The target is the Activator of Hsp90 ATPase homologue 1/2-like C-terminal domain-containing protein from an unclassified Limnohabitans.

Target sequence (possibly one domain of the protein): MATHPKSNVIAINRIYDAPLQAVWEAWATPEQISQWWGPRGFTLTVHDRDLRSGGHWHYTMHGPDGTDYENTTQYLDVVPMERLVYDHGGHKDRPPLFRVTVQFNELQGLTEMTMEMAFASAEIAHEMKGHIRQAGGETTWDRLGEFLVKKTTGQDIF

Starting nanobody, numbered sequentially along the chain: EVQLVESGGGLVQPGGSLRLSCAASDYTKSALLMGWYRQAPGKGREFVAAISIVAITQYADSVKGRFTISRDNSKNTVYLQMNSLRAEDTAVYYCAANVHIFSLKYYWGQGTQVTVSS

Predicted complex (target, then binder):
Amino acid sequence: MATHPKSNVIAINRIYDAPLQAVWEAWATPEQISQWWGPRGFTLTVHDRDLRSGGHWHYTMHGPDGTDYENTTQYLDVVPMERLVYDHGGHKDRPPLFRVTVQFNELQGLTEMTMEMAFASAEIAHEMKGHIRQAGGETTWDRLGEFLVKKTTGQDIF
Amino acid sequence: EVQLVESGGGLVQPGGSLRLSCAASDYTKSALLMGWYRQAPGKGREFVAAISIVAITQYADSVKGRFTISRDNSKNTVYLQMNSLRAEDTAVYYCAANVHIFSLKYYWGQGTQVTVSS
Repeated sequence: MATHPKSNVIAINRIYDAPLQAVWEAWATPEQISQWWGPRGFTLTVHDRDLRSGGHWHYTMHGPDGTDYENTTQYLDVVPMERLVYDHGGHKDRPPLFRVTVQFNELQGLTEMTMEMAFASAEIAHEMKGHIRQAGGETTWDRLGEFLVKKTTGQDIF
Repeated sequence: EVQLVESGGGLVQPGGSLRLSCAASDYTKSALLMGWYRQAPGKGREFVAAISIVAITQYADSVKGRFTISRDNSKNTVYLQMNSLRAEDTAVYYCAANVHIFSLKYYWGQGTQVTVSS
């Protein structure tokens, strides 16, 4: 995994054994994203989604212990098969917590997905890494990989 | 769990200023989001201002330009500078903090009274 040299940036790189269109559809199609979004062990209820620049996504994640986690996303830039830019957590009466830039590249029949979150300082980035790890957030991208295997081969890898 | 302690409330004349503070304790990381809500007698709790761990702010329209929210991450403390106070700002002010990245859930303080009267 390549880490960005800047200490104020959280960067994630994943290579998925799936065509670019399949990876994009996994993010873009409501029926698909509902199957993989969230830390391992979570399920999802979508309340409303409008996937376009200026759109939003309102959903509840259901934790394995029965706790519900209501969430919002504000979409800033939606470029099919290329890029998503979104703010996590913002809605009426609260600011977003961080901004994510997701980029998709075709790599010899595979898909490279990169995600970056930039912060005002390395200290804030370090604290945010702790919050993400504590919540299990990085397992979300493992779940995307598992979903893509199921989608492209018909195999359930549970 | 996280405990929030407000201070700085009091009685002030219209046009005056107060500074509220709220410290979060029993929590080892900076809170992701801290904010202030208020509740006047006979009304529901309403949003005043919030500030994220990355210093992005949001204000209710009724307080924009008069109130300023800020935070000190090293102390897990949020501040509300309230200027040009009006009678309609009279309320119990509650501190709120969010500590989970995938949740909108707030922890709440006990409240501090702000009274604006001549």

All structures and binding effects described here are computational predictions, not experimental measurements.

## Candidate 1: Ile53→Glu

Scoring Ile53→Glu suggests much poorer binding than the starting nanobody, which remains the working design. Ile53, in the binder's CDR2, only grazes Ile124, Glu127 and Met128 of a target helix, yet the mutant has no reliably predicted pose. A carboxylate here would lie beside nonpolar side chains and another acid, so desolvation and charge repulsion are plausible costs.

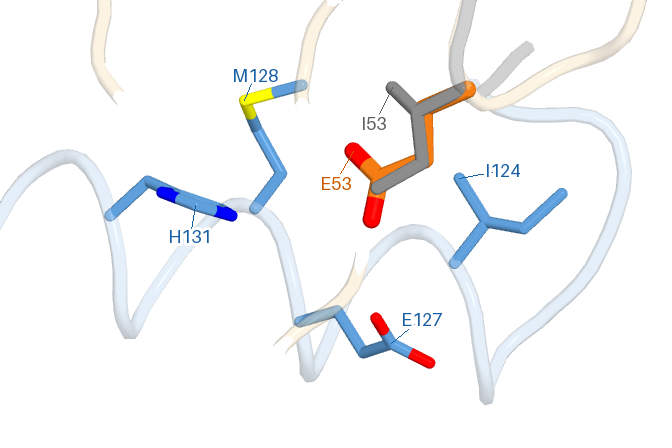
Ile53→Glu, laid onto the earlier design's pose near target Ile124, Glu127, Met128 and His131, with the old side chain gray, the new one orange and target residues blue. Only one of the repeated predictions is pictured each time, with dashes for its possible hydrogen bonds; the text counts only contacts that most of the models share.

## Candidate 2: Leu32→His/Ser52→Phe/Gln58→Lys

Leu32→His/Ser52→Phe/Gln58→Lys is predicted to make the binder far less sticky toward the target and is discarded. In the working design, Leu32 of CDR1 nestles against target Leu97, Met128 and His131. In CDR2, Ser52 skims target Pro95, Pro96 and Leu97, while Gln58 lies along Asp93, Arg94 and Pro95 and hydrogen-bonds to the Arg94 backbone.

The mutant cannot be placed with confidence. Histidine may be too polar for its surroundings, or phenylalanine too bulky, but the mutations cannot be judged separately.

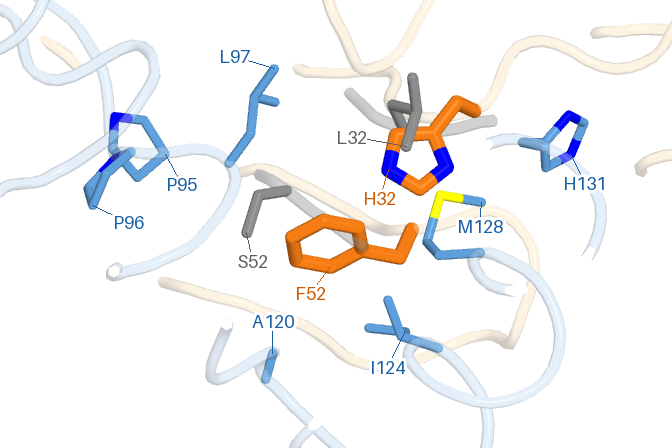
Leu32→His and Ser52→Phe with target Pro95, Pro96, Leu97, Ile124, Met128 and His131.

## Candidate 3: Ser30→Arg/Leu32→Ile/Ile101→Asn

For the Ser30→Arg/Leu32→Ile/Ile101→Asn variant, predicted affinity falls sharply, and the working design stands. Binder Ser30 normally hydrogen-bonds to target Glu127 and, through its backbone, to Glu127 and His131. Ile101, in CDR3, rests against target Phe98 and Ile132 and makes a backbone hydrogen bond to His88.

No dependable pose emerges. The variant replaces a short hydrogen-bonding side chain with a long one, shifts the branch point at position 32 and makes a hydrophobic contact polar. Any of these could be responsible.

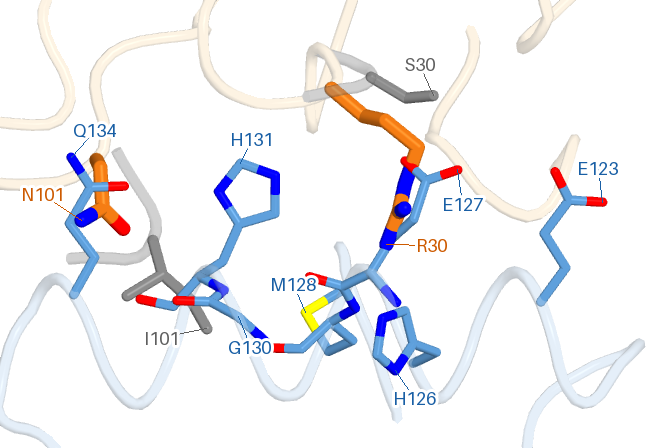
Ile101→Asn and Ser30→Arg, laid onto the earlier design's pose, with target Glu127, Met128, Gly130, His131 and Gln134.

## Candidate 4: Tyr27→Asp/Leu32→Phe/Phe102→Leu

Modelling Tyr27→Asp/Leu32→Phe/Phe102→Leu points to poorer binding, so these mutations are dropped. Tyr27 of CDR1 leans on target His131. Phe102 of CDR3 sits among target Pro39, Met61, His88, Ala135 and Gly137, with a backbone hydrogen bond to Asn71.

The mutant's pose is uncertain. Leucine may underfill the space around position 102, although the lost tyrosine ring or the added bulk at position 32 could equally explain the result.

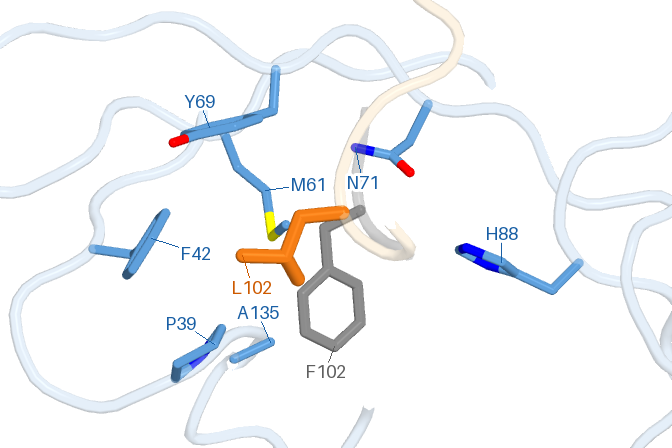
Phe102→Leu with target Pro39, Met61, Tyr69, Asn71, His88 and Ala135.

## Candidate 5: Ile101→Asn

Ile101→Asn alone is expected to render the binder much less sticky, and it is not retained. No convincing complex is predicted. Asparagine could in principle keep the backbone hydrogen bond to target His88, so the likelier problem is a polar amide replacing hydrocarbon against target Phe98 and Ile132. This mutation would suffice to explain candidate 3, though that does not show its companions there to be harmless.

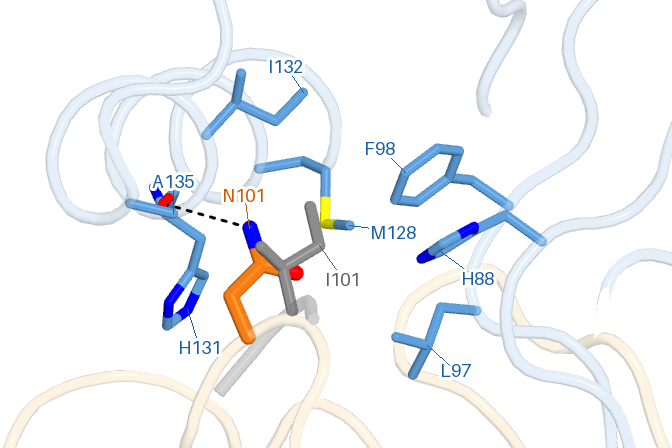
Ile101→Asn with target His88, Leu97, Phe98, Ile132 and Ala135.

## Candidate 6: Gln58→Lys/Phe102→Trp

With Gln58→Lys/Phe102→Trp, computed affinity rises, and this variant becomes the working design. Binder Lys58 exchanges the glutamine's hydrogen bond to the target Arg94 backbone for bonds to the backbone of His91 and Lys92, while staying alongside Asp93 and Arg94. Its long, amine-tipped side chain suits a loop offering backbone carbonyls.

Binder Trp102 retains target Pro39, Met61, His88 and Ala135 and the backbone bond to Asn71, gives up Gly137, and reaches Trp37 and Tyr69. The larger ring plausibly fills this aromatic-rich pocket more completely. Neither mutation is tested alone, so the gain belongs to the pair.

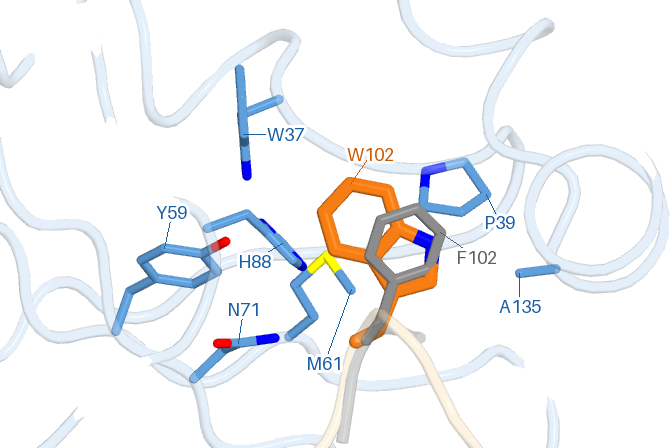
Phe102→Trp with target Trp37, Pro39, Tyr59, Met61, Asn71, His88 and Ala135.

## Candidate 7: Lys29→Ala/Leu33→Trp

Scoring Lys29→Ala/Leu33→Trp suggests weaker binding, and neither CDR1 mutation is kept. Binder Lys29 lies over target Gly130 and His131 and hydrogen-bonds to Gln134, whereas alanine merely brushes His131. Trp33 keeps the leucine's contact with target Arg94 but trades Pro95 for Leu97.

In CDR3, the backbone hydrogen bonds from Trp102 to target Asn71 and from Leu104 to target Arg94 also disappear. Reduced coverage of the helix, displacement of CDR3 by the new ring, or both may account for the decline.

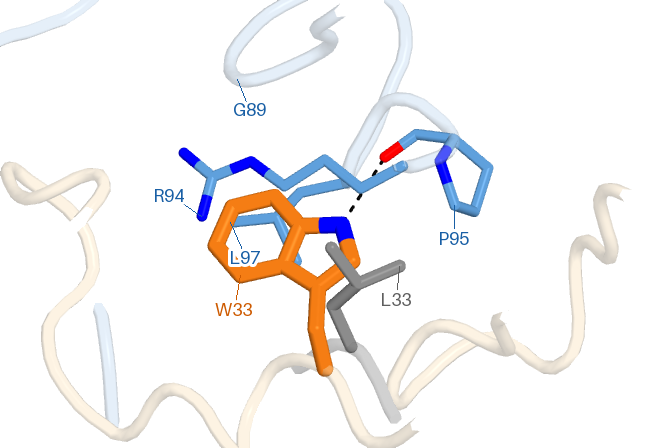
Leu33→Trp with target Gly89, Arg94, Pro95 and Leu97.

## Candidate 8: Ile53→Leu

Ile53→Leu makes the binder stickier in the prediction and is carried forward. Isoleucine contacts target Ile124 and Met128 in the preceding working design, while leucine contacts only Met128. Elsewhere, binder Leu104 gains target His91, and binder Lys58 no longer rests against target Lys92.

These contacts do not readily explain the improvement. Unlike the glutamate of candidate 1, leucine keeps the position nonpolar, and its shape may simply sit more comfortably against the helix.

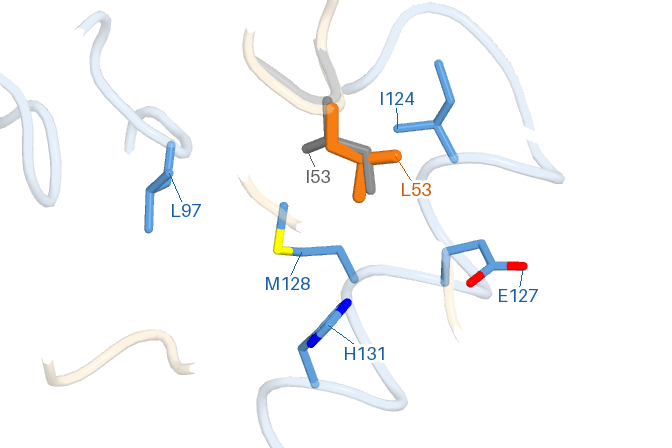
Ile53→Leu with target Leu97, Ile124, Glu127, Met128 and His131.

## Candidate 9: Lys58→Tyr/Ser103→Tyr

For Lys58→Tyr/Ser103→Tyr, modelled affinity drops steeply, leaving the working design unchanged. Binder Lys58 had been hydrogen-bonded to the backbone of target His91 and Lys92, and Ser103 of CDR3 had lightly touched target Tyr69, Glu70, Asn71 and Arg94.

The mutant yields no trustworthy pose. Tyrosine removes the flexible amine at position 58 and may crowd the target strand at position 103, but the two effects are not separated.

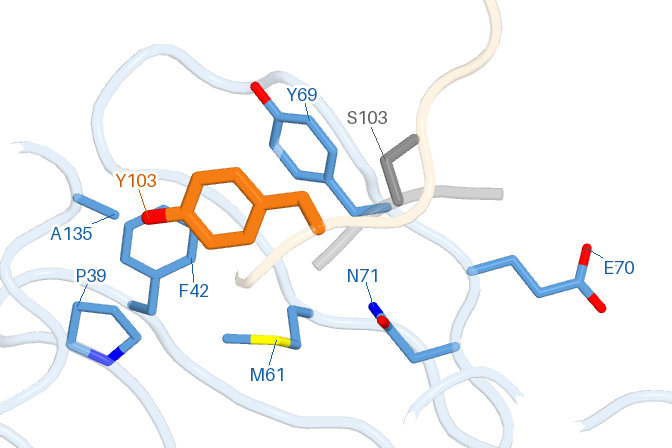
Ser103→Tyr with target Pro39, Met61, Tyr69, Glu70 and Asn71.

## Candidate 10: Lys29→Phe/Ala31→Pro/Leu104→Asp

Calculations on Lys29→Phe/Ala31→Pro/Leu104→Asp indicate better binding, and all three mutations enter the working design. Binder Phe29 forgoes the hydrogen bond to target Gln134 but spreads across Glu127, Gly130 and His131, where the lack of a glycine side chain leaves room for a flat ring. Pro31 just reaches target His131, where alanine had no stable contact, and may stiffen CDR1.

Binder Asp104 keeps the backbone hydrogen bond to target Arg94 but loses the leucine's backbone pairing with Glu70 and its packing against Glu70, Asn71, His91 and Arg94. Also lost are the contacts of binder Tyr27 with target His131 and binder His100 with target Tyr69, and the backbone bond from Ile101 to target Asn71. The contacts therefore leave the gain largely unexplained, and no single mutation can be credited.

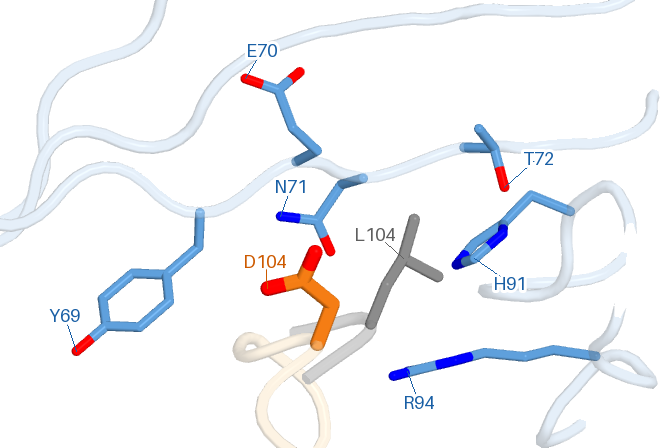
Leu104→Asp with target Tyr69, Glu70, Asn71, Thr72, His91 and Arg94.

## Candidate 11: Leu32→Lys

Leu32→Lys is predicted to leave the binder far less sticky and is set aside. The leucine's fit against target Leu97, Met128 and His131 gives way to an unresolved pose, probably because a charge is costly in this largely hydrophobic recess. Histidine, isoleucine and phenylalanine also appear here in unfavorable candidates, so shape may matter too, though each came with other mutations.

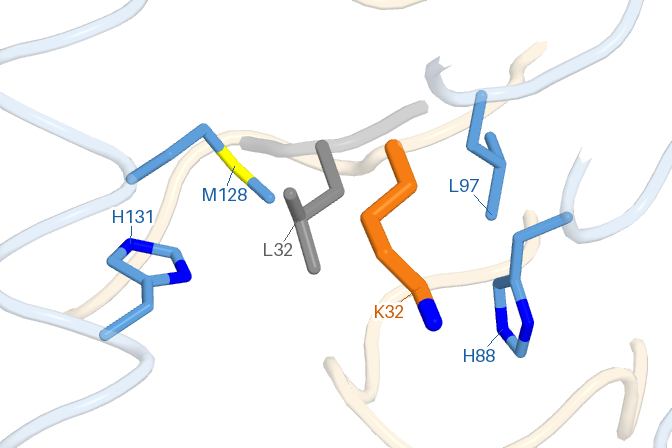
Leu32→Lys with target His88, Leu97, Met128 and His131.

## Candidate 12: Ser52→Leu

For the Ser52→Leu variant, expected affinity falls markedly, so serine stays. Binder Ser52 makes only glancing contact with target Pro95 and Pro96, yet with leucine no pose is well supported. Together with the phenylalanine of candidate 2, this suggests too little room for a large side chain, either against the target loop or within CDR2 itself.

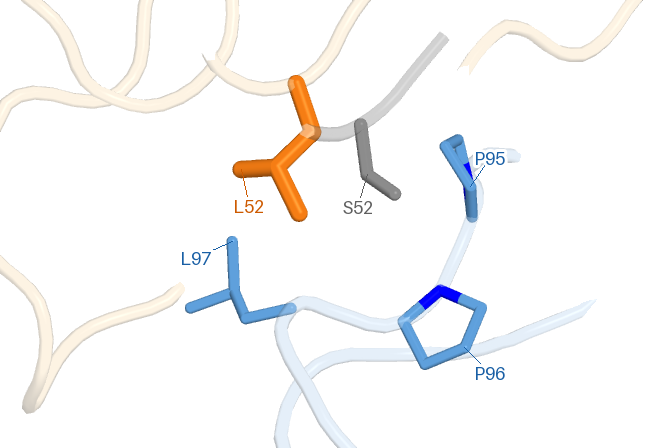
Ser52→Leu with target Pro95, Pro96 and Leu97.

## Candidate 13: Ser103→Gly

Scoring Ser103→Gly suggests much poorer binding, and the mutation is not adopted. Serine rests against target Tyr69, whereas glycine only skims Tyr69 and Arg94. Binder Ser30 gains a hydrogen bond to target Glu127, but binder His100 loses target Ala135, and Asp104 loses its backbone bond to target Arg94.

Glycine may make CDR3 too flexible to hold its neighbors in place. Considered with the tyrosine of candidate 9, the position appears to suit a side chain that is small but present.

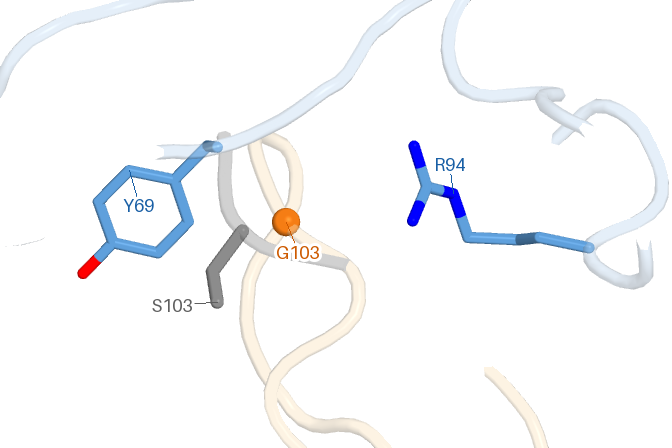
Ser103→Gly with target Tyr69 and Arg94.

## Candidate 14: Asp104→Trp

Asp104→Trp leaves the binder about as sticky as before in the model, so the working design keeps aspartate. Tryptophan preserves the backbone hydrogen bond to target Arg94, restores backbone pairing with Glu70 and hydrogen-bonds to the Gly89 backbone. It also lies against target Glu70, Asn71, Thr72, His91 and Arg94. Binder His100 and Trp102 gain target Tyr69 and Ile101 regains its backbone bond to target Asn71, while His100 loses target Ala135.

The broader contact brings no clear predicted benefit. Burying these mostly polar target residues may cost about as much as it returns.

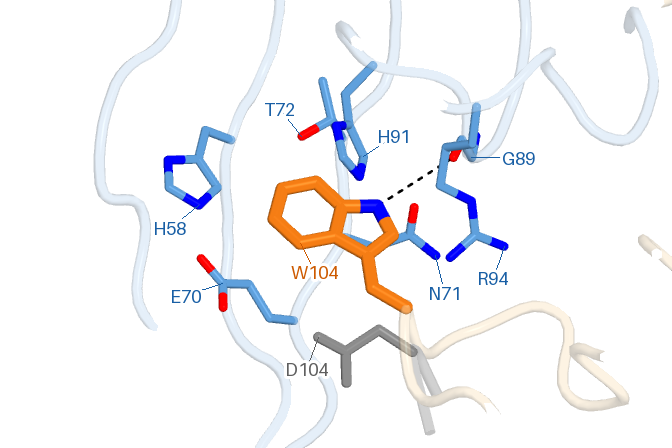
Asp104→Trp with target Glu70, Asn71, Thr72, Gly89, His91 and Arg94.

## Candidate 15: Leu53→Val/Ile101→Lys

With Leu53→Val/Ile101→Lys, predicted affinity falls far below that of the working design, which is retained. Binder Leu53 only grazes the target helix, whereas Ile101 is enclosed by target Phe98, Ile132 and Ala135. The mutant has no credible pose. A charge in that hydrophobic site is the likelier cause, consistent with Ile101→Asn, although valine may contribute.

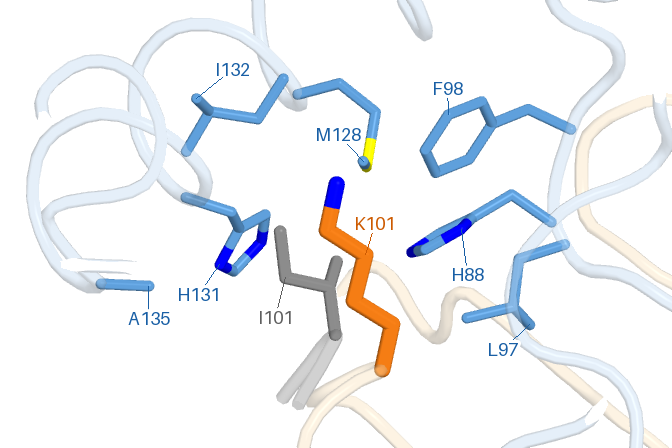
Ile101→Lys with target His88, Leu97, Phe98, Ile132 and Ala135.

## Final design and target preferences

The best design overall is candidate 10, which carries Lys29→Phe/Ala31→Pro/Ile53→Leu/Gln58→Lys/Phe102→Trp/Leu104→Asp. Its interface is modelled with confidence, and it is predicted to bind far better than the starting nanobody.

Final sequence: EVQLVESGGGLVQPGGSLRLSCAASDYTFSPLLMGWYRQAPGKGREFVAAISLVAITKYADSVKGRFTISRDNSKNTVYLQMNSLRAEDTAVYYCAANVHIWSDKYYWGQGTQVTVSS

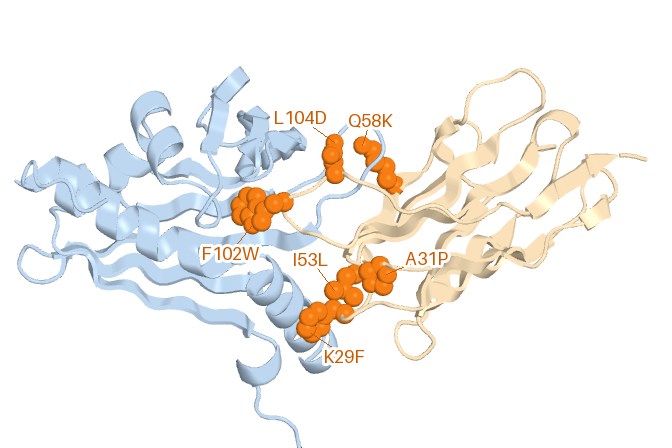
The final complex, with the target pale blue, the binder pale orange and side chains that differ from the start shown as orange spheres.

The predictions favor a hydrophobic core built on binder Leu32, against target Leu97, Met128 and His131, and Ile101, against target Phe98, Ile132 and Ala135. Beside them, a large aromatic at binder position 102 suits the pocket formed by target Trp37, Gly38, Pro39, Tyr59, Met61 and His88. Along the target helix, the favored design has an aromatic at position 29, backbone hydrogen bonds from Ser30 and leucine at 53. At the target's His91–Pro96 loop, it has Lys58 bonding to the backbone and Leu33 and Ile56 against Pro95. The support for Phe29, Pro31, Lys58, Trp102 and Asp104 comes only from combined mutations.

Binder positions 52 and 103 appear best left as serine. Position 104 accommodates quite different side chains, with leucine, aspartate and tryptophan all able to make the backbone bond to target Arg94. The predictions argue against polar or charged residues at 32 and 101, an acid at 53, bulk at 52 and glycine at 103, and they do not reward extra contact for its own sake.